Biochemist: The target is a TetR-like C-terminal domain-containing protein from Actinomycetes.

Target sequence: MFTHIVDLPFATAEAPPALQEAFGELRETVRPLVRDDETEADLEALTEVFWGGLHGLVTLTRNGRFRPEHHDRRMALLLDRLSR

Starting binder: HEEEEIIKMAKKAKKLAKKAIEELEEKGLEVSEDIKETIRIALYYPVFKRAKENGVDLDKVKEVLGDPEEVTDFILSLLKRR

The two are predicted to dock like this:
Amino acid sequence: MFTHIVDLPFATAEAPPALQEAFGELRETVRPLVRDDETEADLEALTEVFWGGLHGLVTLTRNGRFRPEHHDRRMALLLDRLSR
Amino acid sequence: HEEEEIIKMAKKAKKLAKKAIEELEEKGLEVSEDIKETIRIALYYPVFKRAKENGVDLDKVKEVLGDPEEVTDFILSLLKRR
Repeated sequence: MFTHIVDLPFATAEAPPALQEAFGELRETVRPLVRDDETEADLEALTEVFWGGLHGLVTLTRNGRFRPEHHDRRMALLLDRLSR
Repeated sequence: HEEEEIIKMAKKAKKLAKKAIEELEEKGLEVSEDIKETIRIALYYPVFKRAKENGVDLDKVKEVLGDPEEVTDFILSLLKRR
């Protein structure tokens, strides 16, 4: 029952300053994946997708929704595909 | 020179992860272990990746980041898998 608490506004001005800075670091990690015809809004959304993917894999594995033996594989695929 | 910059990145990532979690807790929010792990992976993985790309010893990065070993060891296992 932690999904509502974990739905904090990580990418908004309402987030604590250090969390806003953390999101900025993540944004720079995904920036090389942005295509030439994509915008800063696309970068922001991609960063949110990456965060959502990380959080979802962690949460769903811990809550027993995903097979625990695939956790390493799922995370490796996500990180490889979304942080090049 | 590359090693020095990567160690600086690691120290920054460690400090930022700690501060982000502390600020959430200071607002009276209950920060689940899921959120803490997510924040740490998000901030620590790029440091390890940059170190690997530049030939810097990943164990030195782990040493700087320290706790929790569960996160740093997990990231190392992901990168060595490749």

Structural biologist: All structures and binding changes here are computed predictions, not laboratory measurements.

Biochemist: The first step is K27A/D34A/F74T. Binder K27 rests on target P16, D34 meets target V58, T59 and R62, and F74 lies against target H71, D72 and M75. Does this tend to improve or spoil binding?

Structural biologist: It is predicted to do neither, so the starting design remains the running best. Most of those contacts vanish, including D34's salt bridge to R62, which suggests they contribute little here.

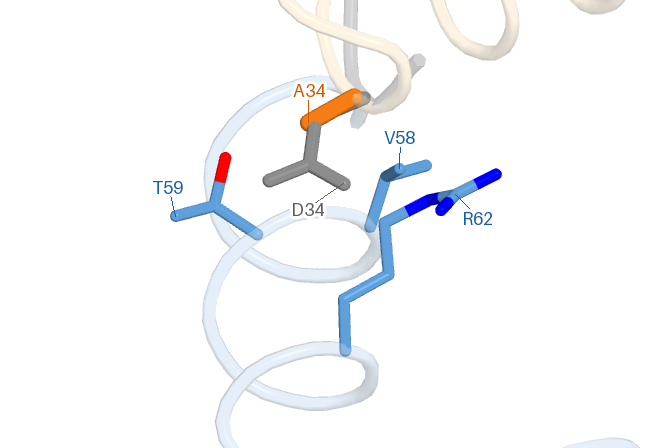
D34A near target V58, T59 and R62, with the old side chain gray, the new one orange and target residues blue. Here and below, any dashes link polar atoms that lie close in one sampled model; only those that persist from model to model count as bonds in the text.

Biochemist: In A42W/Y45V/R81Y, A42 grazes target L26, W51 and L54, Y45 contacts target L79, and R81 pairs with target D72. Will the target be bound less tightly?

Structural biologist: Yes, less tightly in the prediction. No reliable pose emerges. Tryptophan may be too bulky for the space around alanine, but the other mutations could also be responsible.

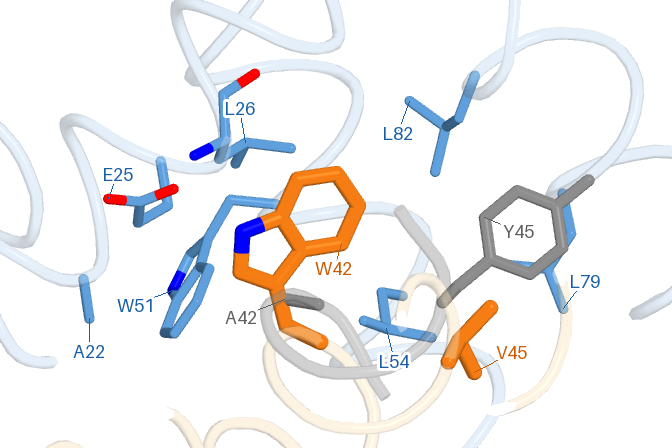
A42W and Y45V with target L26, W51, L54 and L79.

Biochemist: Take I41L/P46V, in helix 2. I41 brushes target L54, V58 and M75, and P46 sits on target T29. Would this be worth keeping?

Structural biologist: Not especially; predicted binding barely changes. L41 still skims V58 and M75, and V46 keeps T29, so similar nonpolar side chains seem to do similar jobs.

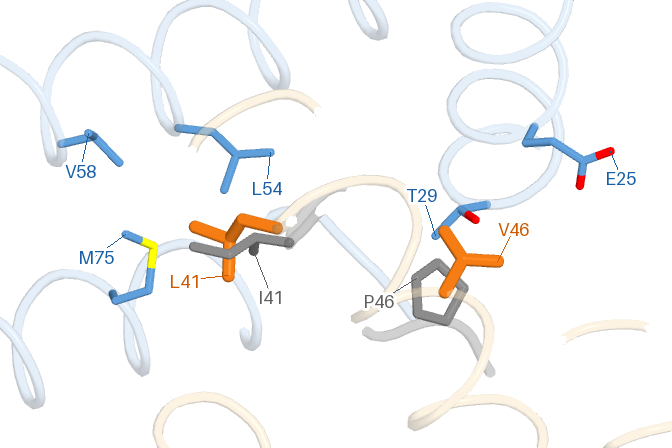
I41L and P46V with target T29, L54, V58 and M75.

Biochemist: L29R/S32P alters a binder loop, where L29 touches target L8 and S32 has no lasting contact. How does it compare with the running best?

Structural biologist: It is modelled to bind about equally well. Neither new residue engages the target, and binder D34 loses target V58 and R62. These contacts appear dispensable.

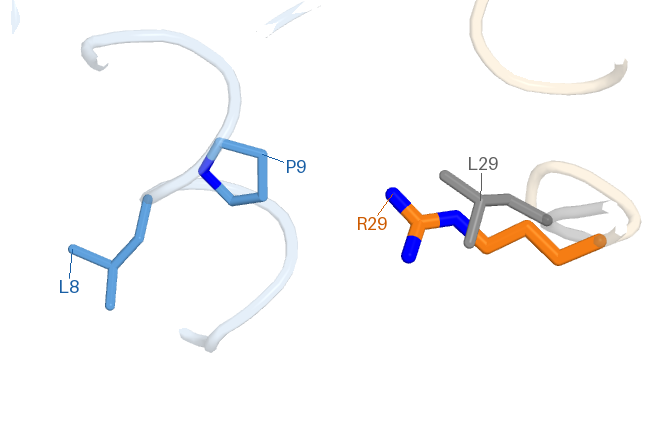
L29R beside target L8 and P9.

Biochemist: With L16Y/I35Y/Y45L, L16 covers target A18, E21 and A22, I35 meets target V6 and H55, and Y45 meets target L79. Is this deleterious?

Structural biologist: Yes, it is predicted to be, and the binder's placement becomes uncertain. The new tyrosines might crowd their sites, or Y45's ring may be missed.

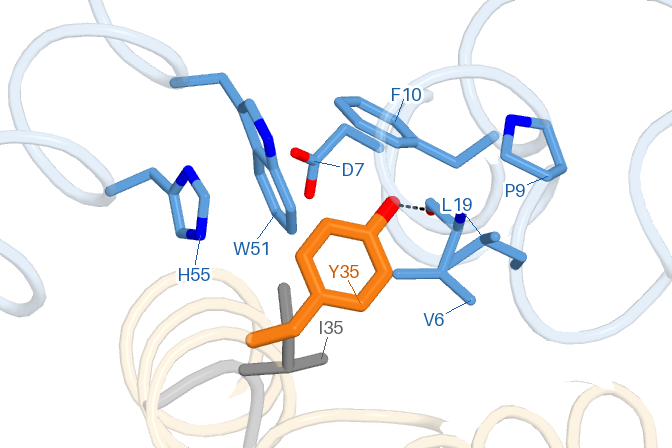
I35Y among target V6, F10, W51 and H55.

Biochemist: Now E23Q/S77N/L78P. E23 lies on target P16 and A18, hydrogen bonding to A18's backbone. In helix 4, S77 grazes target D72, and L78 contacts target D72, M75 and A76. Better, worse or tie?

Structural biologist: Better, by prediction, and it becomes the running best. Q23 preserves the glutamate's contacts, N77 still grazes D72, and P78 keeps M75 and A76. Binder Y45 gains a hydrogen bond to target S83, and the backbone of binder D73 gains one to target H71. A small repositioning may help, but no single mutation can take the credit.

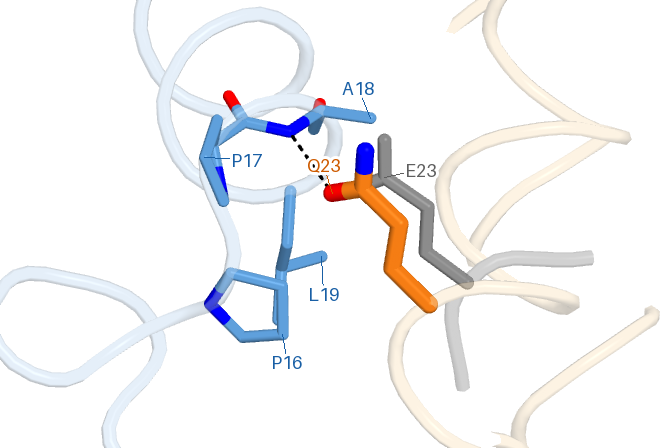
E23Q beside target P16, A18 and L19.

Biochemist: Next is L16F/K19T/R81K. L16 spans target A18, E21 and A22, K19 touches A18, and R81 now lies against target D72 and the like-charged R73. Does binding tend to improve or suffer?

Structural biologist: It is expected to suffer. K81 forms a salt bridge with D72, but F16 retains only E21 and T19 loses contact. Helix 1's weaker hold around A18 is a plausible cause.

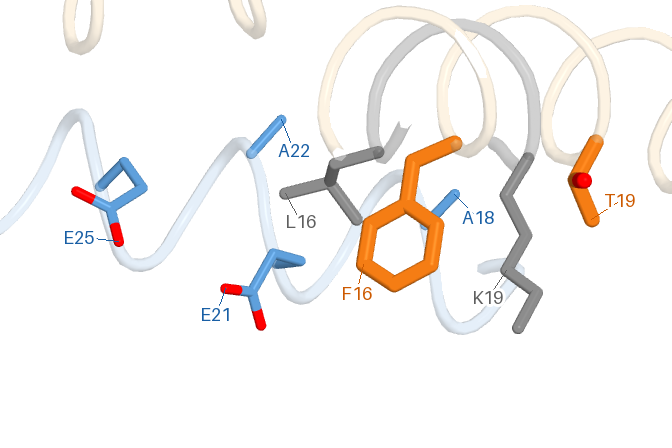
L16F and K19T facing target A18, E21 and A22.

Biochemist: In A42T/F74L/R81D, A42 fits against target L26 and W51, F74 reaches target V58, T61, R62, H71 and M75, and R81 adjoins target D72 and R73. Is the target bound less tightly?

Structural biologist: Yes, in the model. T42 keeps its neighbors, but L74 holds only H71 and D81 disengages. Lost packing or repulsion between D81 and target D72 could contribute, although F74 was shortened in the first step without an evident cost.

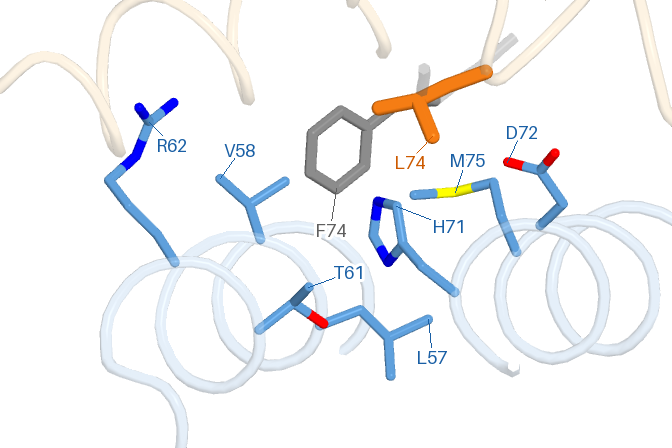
F74L with target V58, T61, R62, H71 and M75.

Biochemist: Consider D34A/P46V/P78Y. D34 contacts target V58 and hydrogen bonds to T59, P46 rests on target T29, and P78 on target M75 and A76. Worth keeping?

Structural biologist: Yes, predicted binding improves greatly, making this the running best. Y78 lies along A76, L79 and D80 of the target, hydrogen bonding to D80's side chain and backbone. V46 adds target E25 and L26, while A34 just touches T59. D34A and P46V each appeared in earlier ties, so I suspect the tyrosine, which offers both a broad ring and a hydroxyl, though it isn't isolated here.

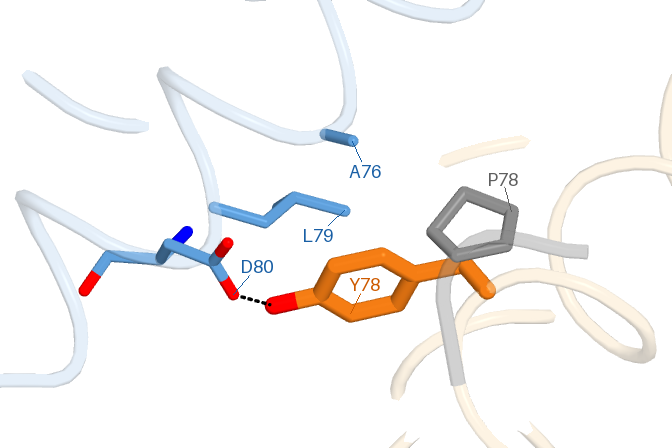
P78Y with target A76, L79 and D80, the old binder laid onto the new pose.

Biochemist: For I41L/K49S, I41 now contacts target L54 and M75, and K49 leans on target T29. How does this variant compare?

Structural biologist: It is predicted to bind more tightly and becomes the running best. L41 keeps only M75, and S49 hardly reaches T29, so the contacts don't explain the gain.

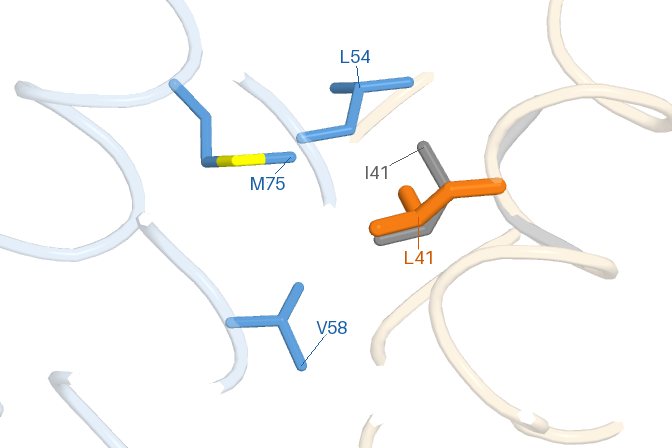
I41L near target L54, V58 and M75.

Biochemist: Then Q23E/K27S/Y78V. Q23 meets target P16 and A18, K27 touches P16, and Y78 packs on target A76 and L79 while bonding to D80. Is this deleterious?

Structural biologist: Yes, severely so in the prediction. E23 keeps the same contacts and S27 leaves P16. V78 still meets A76 and L79 but loses D80 entirely, the likeliest cause, since valine is short and has no hydroxyl.

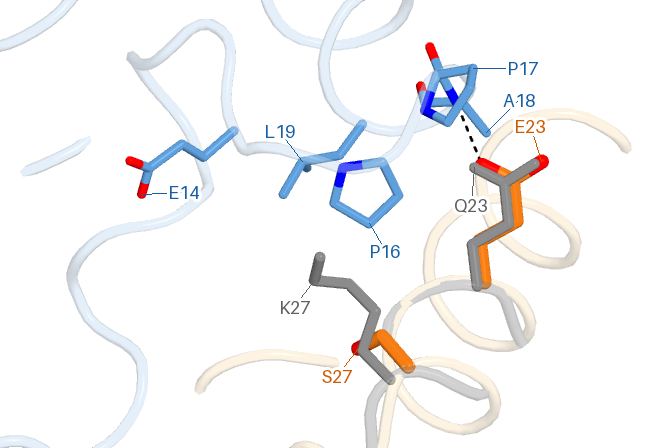
Q23E and K27S near target E14, P16 and A18.

Biochemist: What about S49K/Y78F/R82Q? S49 skims target T29, while Y78 hydrogen bonds to target D80 and R82 forms a salt bridge with it. Better, worse or tie?

Structural biologist: Worse, as computed. K49 regains T29 and F78 preserves the ring's packing, but the hydrogen bonds disappear and Q82 scarcely reaches D80. That points to D80's polar partners, without separating their contributions.

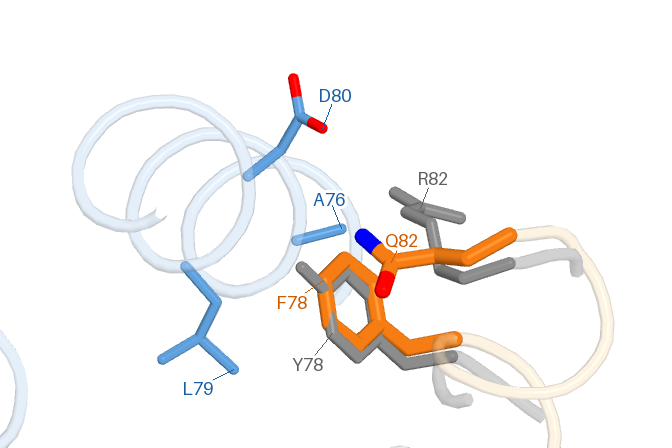
Y78F and R82Q with target A76, L79 and D80.

Biochemist: In A34N/T38A/S49T, A34 touches target T59, T38 nestles among target W51, L54 and H55, and S49 skims target T29. Does this improve or spoil binding?

Structural biologist: It is predicted to spoil it. N34 adds target V58 and a hydrogen bond to target R62, and T49 contacts T29. However, A38 loses L54 and binder A42 loses W51. Looser packing at the center may outweigh the additions.

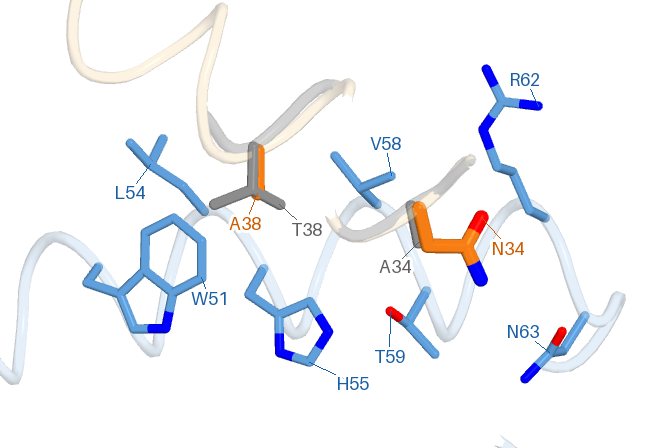
A34N and T38A with target W51, L54, H55, T59 and R62.

Biochemist: Take K14I/K27A/S49K. K14 has no stable target contact, K27 rests on target P16, and S49 is just within reach of target T29. Is the target bound less tightly?

Structural biologist: No, about equally tightly in the model, so the running best stands. I14 makes no contact, A27 gives up P16, and K49 returns to T29. Serine at 49 therefore seems inessential.

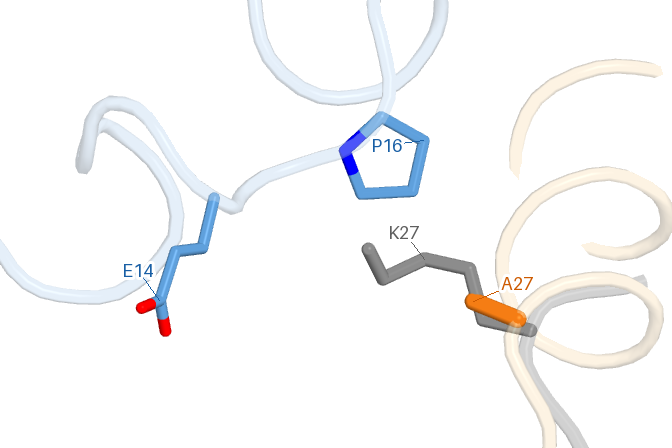
K27A near target E14 and P16.

Biochemist: With E33I/A34M/Y78D, E33 grazes target R62, A34 touches target T59, and Y78 engages target A76, L79 and D80. Would you keep it?

Structural biologist: No, predicted binding declines sharply. I33 and M34 both pack against R62, but D78 retains only A76. Aspartate probably sacrifices the ring's packing while bringing a negative charge near D80.

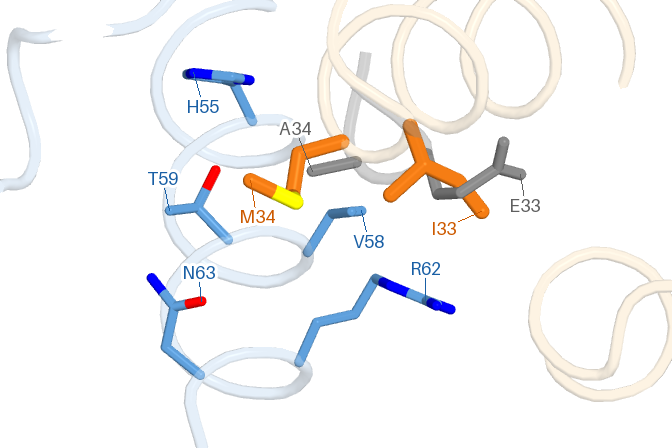
A34M and E33I with target V58, T59 and R62.

Biochemist: Now E37D/Y45F/R82H. E37 contacts target V58 and pairs with target R62, Y45 lies on target T29 and L79, and R82 pairs with target D80. How does it compare?

Structural biologist: It is expected to bind far more weakly. D37 keeps the salt bridge but loses V58, F45 loses L79, and H82 barely reaches D80. Each side chain is shorter, and histidine is mostly uncharged, so several losses may add up.

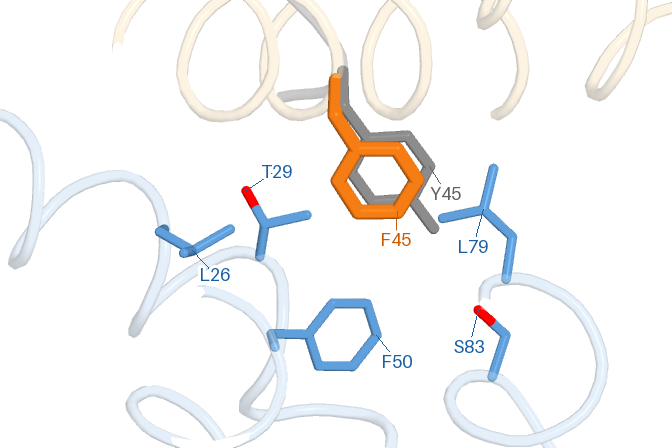
Y45F with target T29, F50, L79 and S83.

Biochemist: E2Y/K14I changes helix 1 residues that have no steady contact with the target. Is it deleterious?

Structural biologist: No, it is predicted to be neutral. Neither replacement finds the target, so the added hydrophobic surface presumably has nothing to bind.

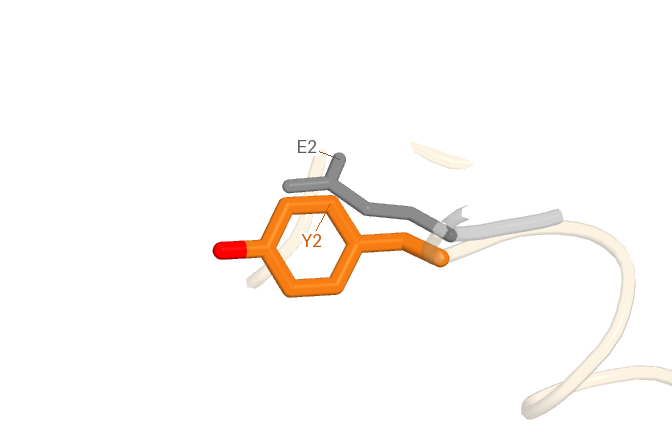
E2Y, with no target residue close enough to be drawn.

Biochemist: In K27S/E33Q, K27 touches target P16 and E33 brushes target R62. Better, worse or tie?

Structural biologist: A predicted tie. S27 leaves P16, and Q33 still brushes R62. This suggests K27S was not behind the large drop seen with Q23E/K27S/Y78V.

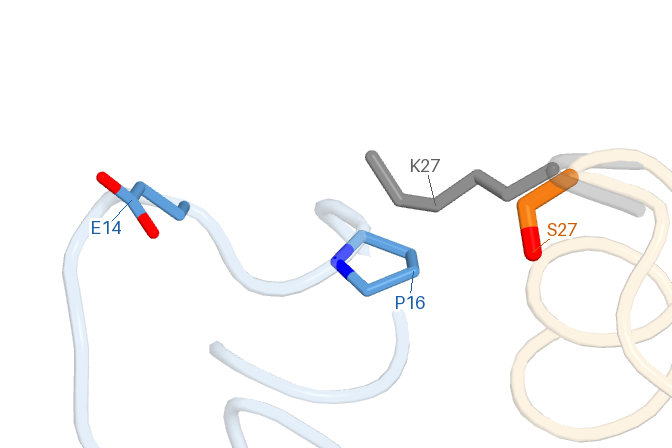
K27S near target E14 and P16.

Biochemist: Consider A34D/Y78L/R82Q. A34 sits on target T59, Y78 lies across target A76, L79 and D80, and R82 pairs with D80. Does binding improve or suffer?

Structural biologist: It suffers greatly in the prediction. D34 recovers its hydrogen bond to T59 and salt bridge to target R62, but L78 keeps only A76 and L79, and Q82 nearly loses D80. Bonds near R62 apparently cannot make up for releasing D80.

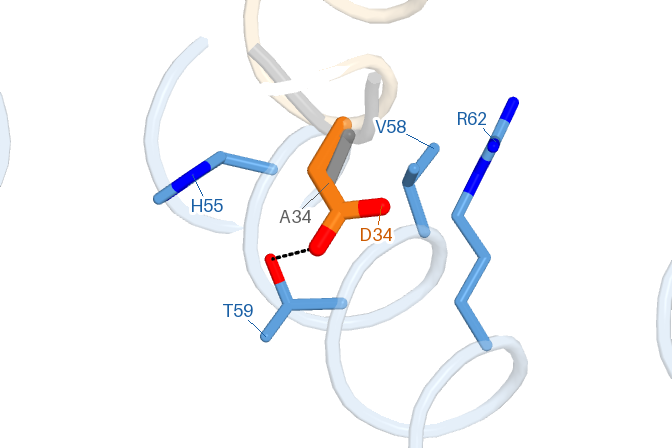
A34D with target V58, T59 and R62.

Biochemist: Which design is best overall?

Structural biologist: The one reached with I41L/K49S. Relative to the start it carries E23Q/D34A/I41L/P46V/K49S/S77N/L78Y, and it is predicted to bind far better, with a confidently modelled interface.

Final binder: HEEEEIIKMAKKAKKLAKKAIEQLEEKGLEVSEAIKETIRLALYYVVFSRAKENGVDLDKVKEVLGDPEEVTDFILNYLKRR

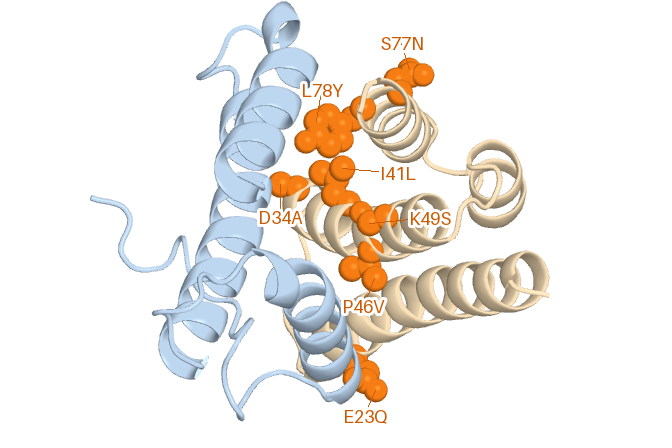
The whole final complex, with the target pale blue, the binder pale orange and side chains that differ from the start as orange spheres.

Biochemist: What does this target want from a binder?

Structural biologist: Most clearly, the predictions favor tyrosine at binder position 78, packing on target A76 and L79 and hydrogen bonding to D80, with arginine at 82 pairing with that same aspartate. Every variant replacing either fared worse, though always alongside other mutations.

In helix 2 they favor compact T38 and A42 against target W51, Y45 reaching target L79, and the length of E37 to span target V58 and R62. Nonpolar L41 and V46 pack on target M75 and L26, respectively. In helix 1, L16 and K19 cover target A18, and Q23 bonds to its backbone.

Binder positions 2, 14, 27 and 29 look tolerant, and extra contacts from position 34 bring no evident benefit. The predictions argue against large aromatics at 16, 35 or 42, against trimming 38 or 45, and above all against an aliphatic or acidic residue in place of Y78.